# An antibody Fv against a plant ferredoxin

The target was a ferredoxin, a small iron–sulfur electron carrier, from a flowering plant.

Target sequence: MTVYKVKKLIGPEGQEHELDAADDTYILDAAETAGVELPYSCRAGACYTCAGLTVSGTGNVDQSDGSFLDDSQMAEGYVLTCISYPRSDCIIHTHKEGDLY

Starting design: VH: EVQLQESGPSLVKPSQTLSLTCSVTGDSMSSGQWSWIRKFPGNKLEYMGYIAYRGRTFYHPSLKSRISITRDTSKNQHYLQLSSVTTEDTATYYCANKPREYWGEGTLVTVSA VL: DIVLTQSPATLSVTPGDSVSLSCRASQSISKNLHWYQQKSHESPRLLIKYASTLESGIPSRFSGSGSGTDFTLSINSVETEDFGMYFCQQLHDLPFTFGGGTKLEIK

The predicted pose of the binder on its target:
Amino acid sequence: MTVYKVKKLIGPEGQEHELDAADDTYILDAAETAGVELPYSCRAGACYTCAGLTVSGTGNVDQSDGSFLDDSQMAEGYVLTCISYPRSDCIIHTHKEGDLY
Amino acid sequence: EVQLQESGPSLVKPSQTLSLTCSVTGDSMSSGQWSWIRKFPGNKLEYMGYIAYRGRTFYHPSLKSRISITRDTSKNQHYLQLSSVTTEDTATYYCANKPREYWGEGTLVTVSA
Amino acid sequence: DIVLTQSPATLSVTPGDSVSLSCRASQSISKNLHWYQQKSHESPRLLIKYASTLESGIPSRFSGSGSGTDFTLSINSVETEDFGMYFCQQLHDLPFTFGGGTKLEIK
């Protein structure tokens, strides 16, 4: 088990949070444990409610549990925090559902 | 091109366990969710549950005491077991892979004495 | 569980007619609704995702609209290949329930 640092969770109004996330814990779950409220609905990767956007060149995640995102969206850095395990330290812009519709 | 194919017995007796296999071809099972859906006589569809690539499961609450979904990623297969079946479990069973666009052909399972 | 109610149960039409199929959710599901077509002896085929996004390879005569609780699948100028069952499915909350279906049949 490796613990990564989500160095910045950046909300739509510039709100910033820092938290630790183990490599076997979904980022949404880690945020909830740290008292950071992030949007969610299905918690199964089937909707965009929990979507975030990683900063280019940082933020490796594992979304293999059922990403609803296509390859192009993932290549742009979009992540579904409800089914994403961290694989590096990350900077993530949250509340990105609207970008994906 | 990804293809899914269900296999298993077409006839199961009441109180037995229904066991089905979904075989995935055309791509590896490198990510995704592996769902089972069934269609009853009368065209009613029921989402039964899923297993995710790393083993996390969800089961429909009405089936939770009787259902098990497992997988073997080295064989590109996932499995449904439904115990203590009754005639009300007669349905066409589909496997599906996320993204939601891949469905198997379906297999009719009849539960009859 | 979120209940999806589809209406009408059966819709009888002549090829060339335009039709609308309804799906109503028991609570708001935002845009998290997909539409499927299922012809006899075939598996379901995804037509519309997220209420209004046409799936690749699906003819443009199909369209979807709605948000919240009320959703519509429209088929402009029905073709003979379009007859069959149509289902909606919500992906807002588990279990991902289906509507009861609308049968589109030749008049």

All structures and binding effects described here were computed, not measured in a laboratory. Numbering runs sequentially along each chain. Antibody residues are labelled heavy or light, and unlabelled residues belong to the target.

The starting design sat mostly on loops. Heavy G32 hydrogen-bonded to the backbone of S64, and heavy Q33 to those of A44 and D65. Heavy R54 formed a salt bridge with D62 but also lay near the positively charged R87. Light H92 bonded to S41 and C42, while light Y50 rested against Y48, F68 and Y101. Each step mutated the template, meaning the best design so far.

## The heavy loops and the aromatic patch

In step 1, heavy R54→M/light H34→F was predicted to preserve affinity, and the template stayed. Methionine gave up the D62 salt bridge but kept the contacts with D65 and Y85, while light F34 still met F68. Relief from R87 and a new bridge between heavy R56 and D29 may have offset the loss.

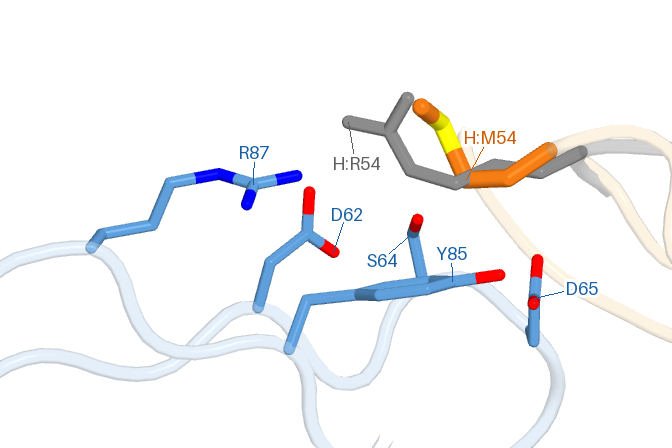
Heavy R54→M near D62, D65, Y85 and R87, with the old side chain gray, the new one orange and target residues blue. In every panel, a dashed line is a polar contact in that particular model; the text follows the consensus of the predictions, so the two can differ.

Step 2, heavy S30→F/G32→K/R54→Y, was expected to make binding neither stronger nor weaker, and was not kept. Heavy Y54 replaced the salt bridge with a hydrogen bond to D62. Heavy K32 lost the backbone bond to S64 but lay against S64 and G66, and heavy F30 only grazed D71. Again, a charge at heavy 54 seemed dispensable.

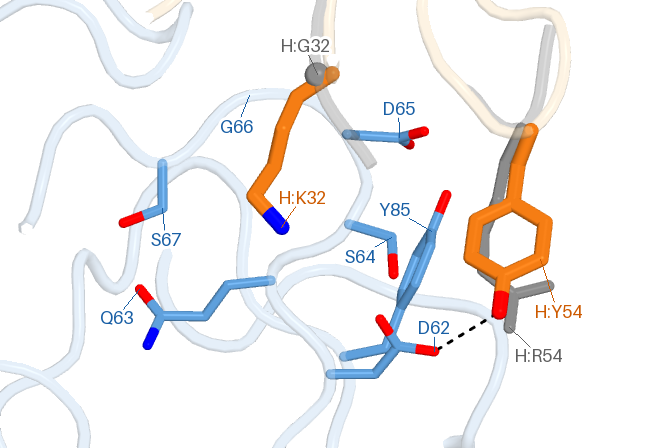
Heavy R54→Y and G32→K beside D62, S64, D65, G66 and Y85.

According to the model, step 3, heavy G32→Y/heavy Y50→A/light Y50→R, greatly decreased binding. No reliable complex emerged. The mutations added bulk where glycine had approached S64, removed the ring covering A44 and brought a charge to the aromatic patch around F68. Any of these could have been responsible.

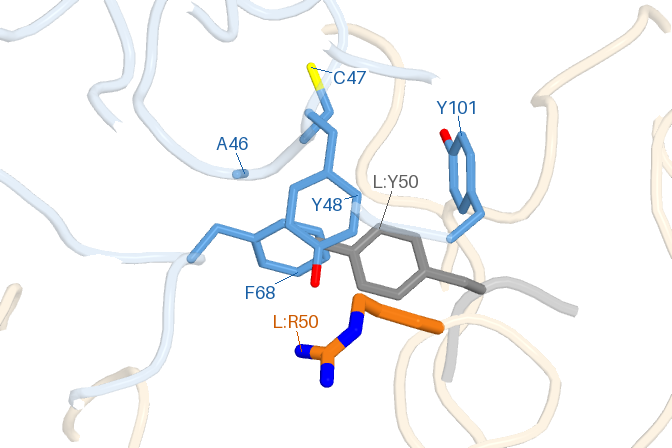
Light Y50→R with Y48, F68 and Y101.

With heavy G32→T/heavy R100→L/light Y50→R in step 4, predicted affinity was again far lower, and the placement was uncertain. Heavy R100 had held no stable contact. Both this step and the previous one replaced heavy G32 and put arginine at light 50, so the two suspects could not be separated.

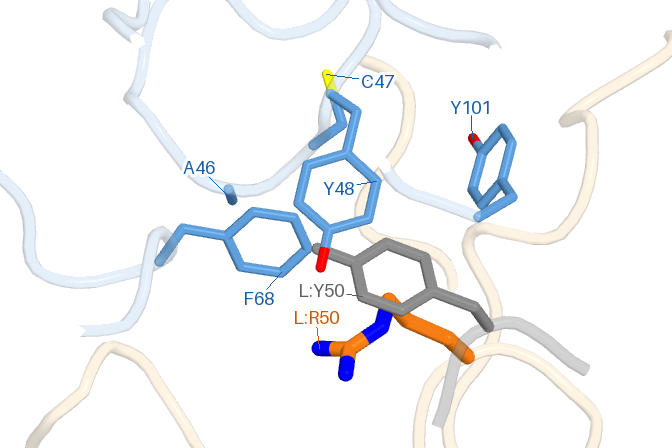
Light Y50→R near A46, Y48, F68 and Y101.

Step 5, heavy Q33→Y/R56→K/R100→T, was predicted to reduce affinity sharply and gave no dependable structure. Heavy R56 had leaned on Y26, and the amide of heavy Q33 had reached two backbone sites. A tyrosine ring plausibly could not reproduce that geometry, although its effect was not isolated.

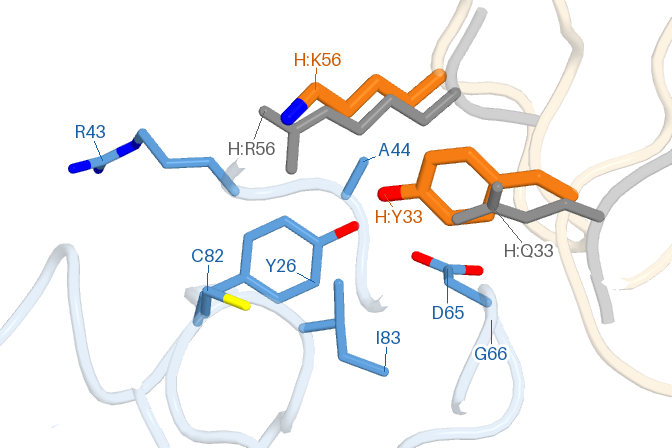
Heavy Q33→Y and R56→K near Y26, A44 and D65.

## CDR-H3, CDR-H2 and their neighbours

There was reason to expect stronger binding from step 6, heavy Y53→F/heavy P99→I/light Y50→I, which became the template. Heavy I99 reached F68, where proline had made no lasting contact. Light I50 kept F68 and Y101 but released Y48, and heavy F53 stayed on S64. Light L91 left F68, so the possible benefit was a better nonpolar fit around that ring.

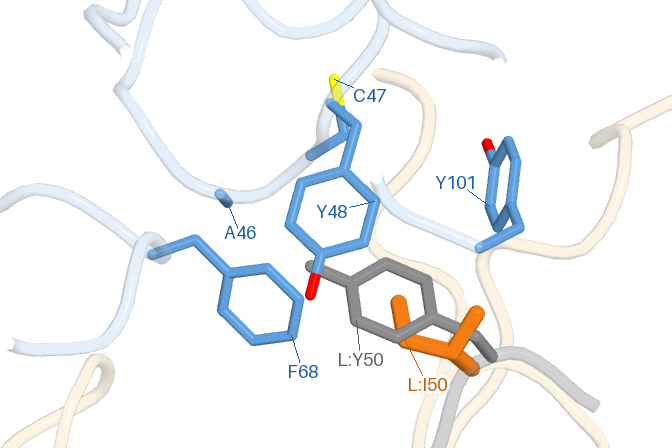
Light Y50→I beside Y48, F68 and Y101.

In the model, step 7, heavy F53→Q/heavy R54→M/light L91→S, greatly decreased binding. Light S91 gained a hydrogen bond to the A46 backbone, but CDR-H2 shifted. Heavy Q53 bonded to D65, and heavy M54 left D62, S64 and D65 to lie against D24 and Y85. Heavy Q33 lost both backbone bonds, and heavy R56 approached the like-charged R43.

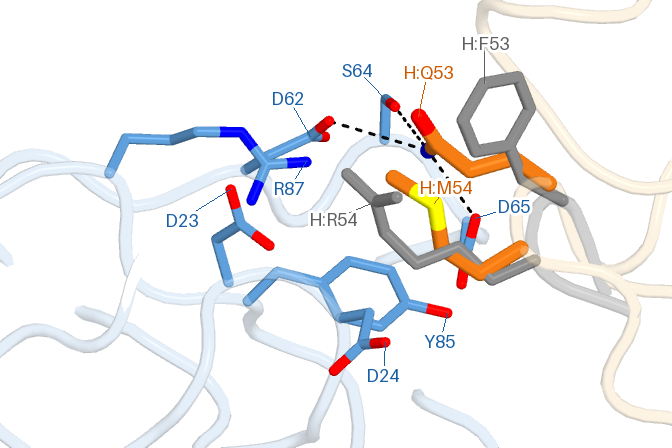
Heavy R54→M and F53→Q near D24, D62, D65 and Y85, with the old binder overlaid on the new pose.

With only heavy F53→Q/R54→M in step 8, computed affinity was still far lower, so the previous loss had not required the light-chain serine. Heavy Q53 bonded to D62, S64 and D65, while heavy M54 again moved toward D24. The new bonds apparently could not repay the loss of heavy Q33's hold on A44 and D65, or the repulsion between heavy R56 and R43.

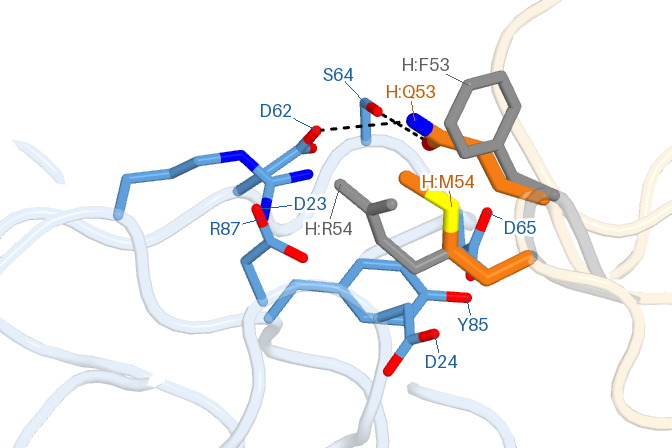
Heavy R54→M and F53→Q near D24, D62, S64 and Y85, with the old binder overlaid on the new pose.

Step 9, heavy Q33→K/heavy Y50→L/light H92→Y, was predicted to reduce affinity severely, leaving no trustworthy pose. All three original residues had engaged the S41–A44 stretch, two through hydrogen bonds. Disturbing them together may have removed too much support from one loop.

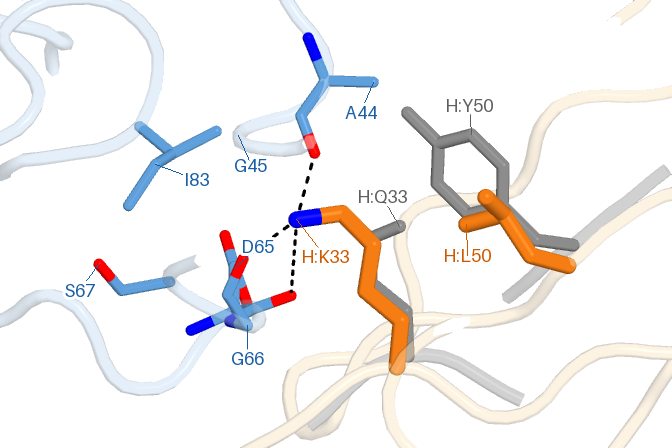
Heavy Q33→K and Y50→L near A44, G45 and D65.

Weaker binding was expected from step 10, heavy G32→K/F53→W/R100→K. Heavy K32 and W53 only brushed S64, heavy S31 lost it, and heavy Q33 lost its bond to D65. Heavy K100 made no stable contact. Since lysine at heavy 32 had been tolerated in step 2, the combined bulk may have been the problem.

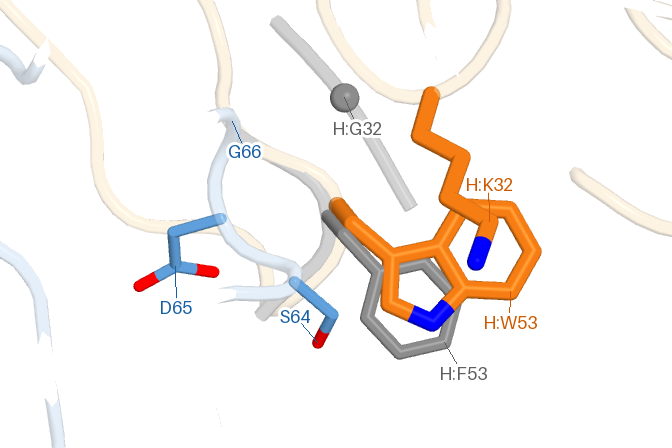
Heavy G32→K and F53→W beside S64, D65 and G66.

## Around A46 and the S67–L69 backbone

According to the model, step 11, heavy K98→L/light L91→S, increased binding, and it became the template. The small hydroxyl side chain of light S91 bonded to the A46 backbone, as leucine could not. Heavy L98 only skimmed F68, but nearby heavy R100 now bonded to the backbones of S67 and L69. These gains seemed to outweigh the loss of heavy Q33's bond to D65 and light F96's contacts with C42 and A44.

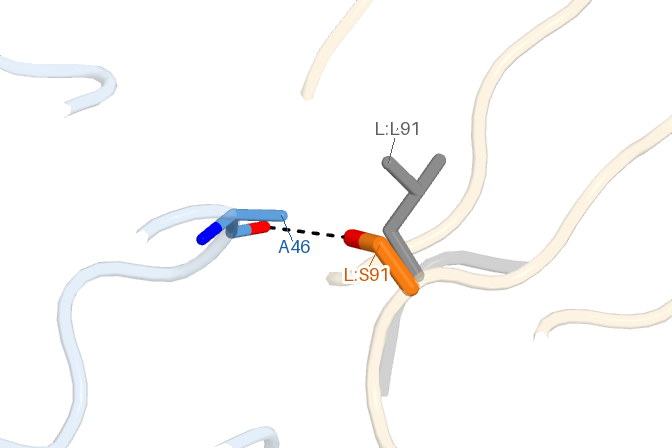
Light L91→S beside A46.

With heavy I99→V/light K49→R in step 12, predicted affinity was much lower. The shorter valine kept G66, S67 and F68 but no longer reached A46, while light R49 settled against F68. Heavy R100 lost both backbone bonds, and heavy Q33's recovered bond to D65 apparently did not compensate.

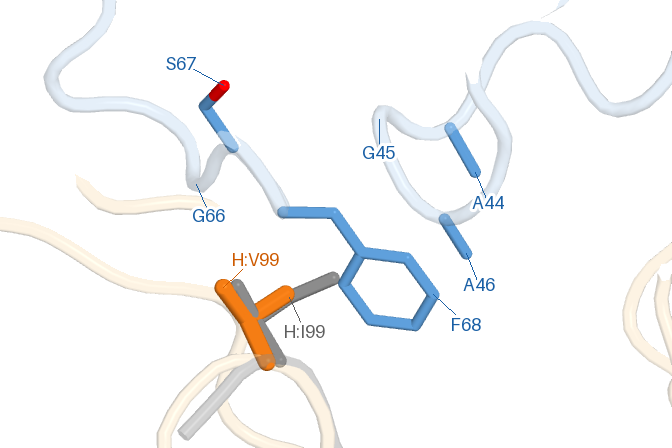
Heavy I99→V among A46, G66, S67 and F68.

Step 13, heavy S30→H/heavy Q33→H/light S30→I, was predicted to reduce affinity greatly. Heavy H33 kept the A44 bond, and both residues at position 30 remained peripheral, so the local contacts explained little. Farther away, heavy R100 again lost S67 and L69, and heavy R56 lost a salt bridge that it made with D29 in the template.

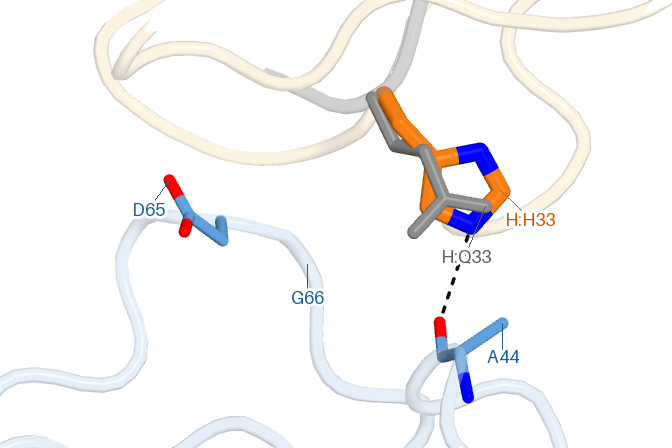
Heavy Q33→H near A44, D65 and G66.

## CDR-H2 and the light-chain loops

There was reason to expect that step 14, heavy F53→Q/heavy R54→M/light D93→G, strengthened binding, and it became the template. This time heavy Q53 stayed on S64, and heavy M54 stayed on D65 and Y85, shedding the bonds to D62 and S64 along with the repulsion from R87. Heavy S31, Q33 and R56 gained bonds to the backbones of S67, D65 and D24, respectively. Light G93 hardly met C42.

The sequence differed from step 7 only by heavy L98 and light G93. One or both presumably let CDR-H2 keep its seat, perhaps through loop shape or the removal of an acid facing an acidic protein.

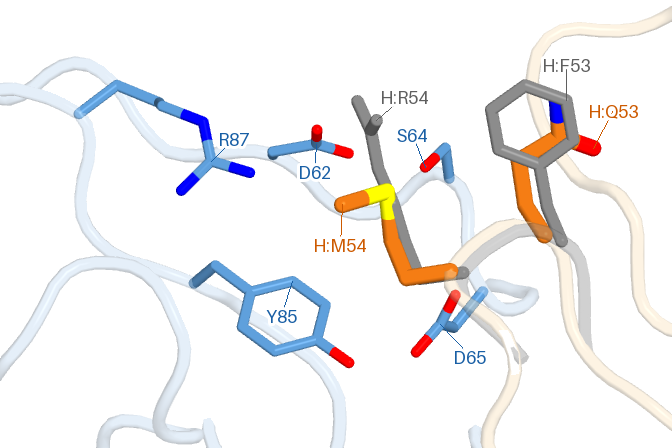
Heavy R54→M and F53→Q near D62, S64, D65, Y85 and R87.

In the model, step 15, light I50→L/G93→L, left binding essentially unaffected, and the template stayed. Light L50 kept Y48 and F68 but lost Y101, and light L93 only grazed S41 and C42. Heavy S31 and Q33 lost their bonds to S67 and D65 without evident cost. Glycine therefore seemed inessential at light 93.

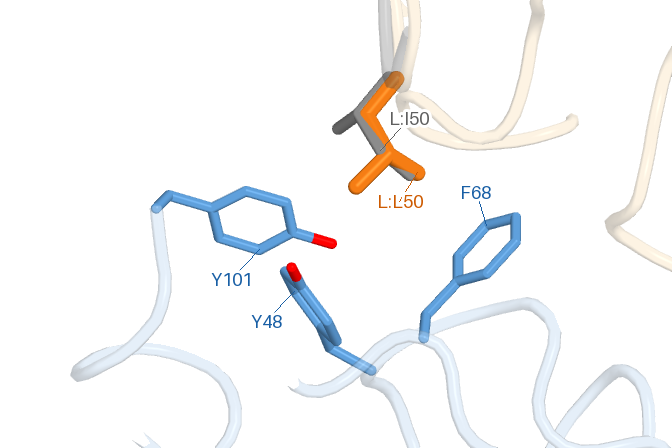
Light I50→L beside Y48, F68 and Y101.

With light I50→T/S91→L/H92→P in step 16, expected affinity was far lower, and no credible complex formed. Threonine offered the aromatic patch less nonpolar surface, and leucine lacked the hydroxyl for A46. Proline could have distorted the backbone that bonded to S41 and C42. Their separate effects remained unknown.

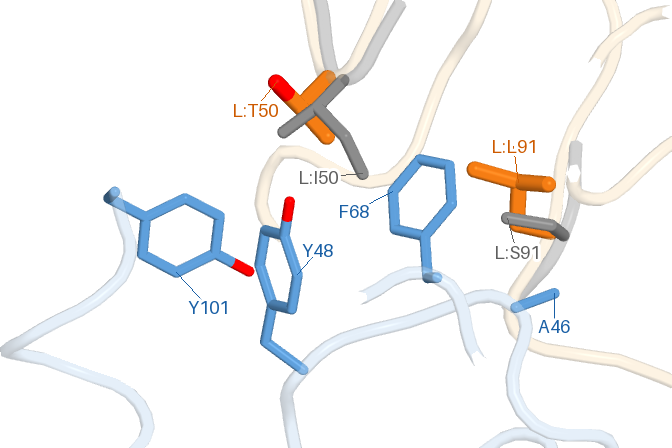
Light S91→L and I50→T near A46, Y48, F68 and Y101.

## What the target wants

The best design came from step 14. It carried heavy Y53→Q/R54→M/K98→L/P99→I and light Y50→I/L91→S/D93→G. Its interface was modelled with confidence, and it was predicted to bind far better than the start.

Final design: VH: EVQLQESGPSLVKPSQTLSLTCSVTGDSMSSGQWSWIRKFPGNKLEYMGYIAQMGRTFYHPSLKSRISITRDTSKNQHYLQLSSVTTEDTATYYCANLIREYWGEGTLVTVSA VL: DIVLTQSPATLSVTPGDSVSLSCRASQSISKNLHWYQQKSHESPRLLIKIASTLESGIPSRFSGSGSGTDFTLSINSVETEDFGMYFCQQSHGLPFTFGGGTKLEIK

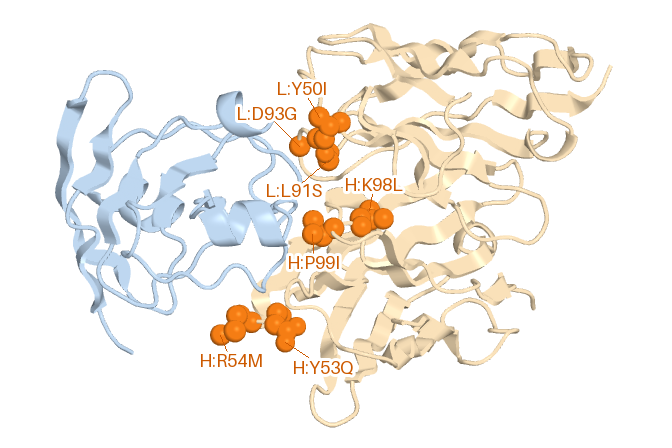
The final complex, with the target pale blue, the binder pale orange and side chains that differ from the start as orange spheres.

The predictions favored nonpolar packing around F68, with isoleucine at heavy 99 and isoleucine or leucine at light 50. They also favored polar groups that could reach exposed target backbone: heavy Q33 for A44 and D65, light S91 for A46, light H92 for S41 and C42, and heavy R100 for S67 and L69. Glycine at heavy 32 suited the close approach to S64, and arginine at heavy 56 suited Y26 and D29. Heavy 54 needed no charge, but did best while resting on D65 and Y85.

The predictions argued against replacing heavy Q33, heavy Y50 or light H92, putting arginine or threonine at light 50, shortening heavy I99, or crowding heavy 32 and 53 together. Each warning came from combined mutations, so none was established alone. Glutamine and methionine at heavy 53 and 54 were favored as a pair only when heavy L98 and light G93 accompanied them.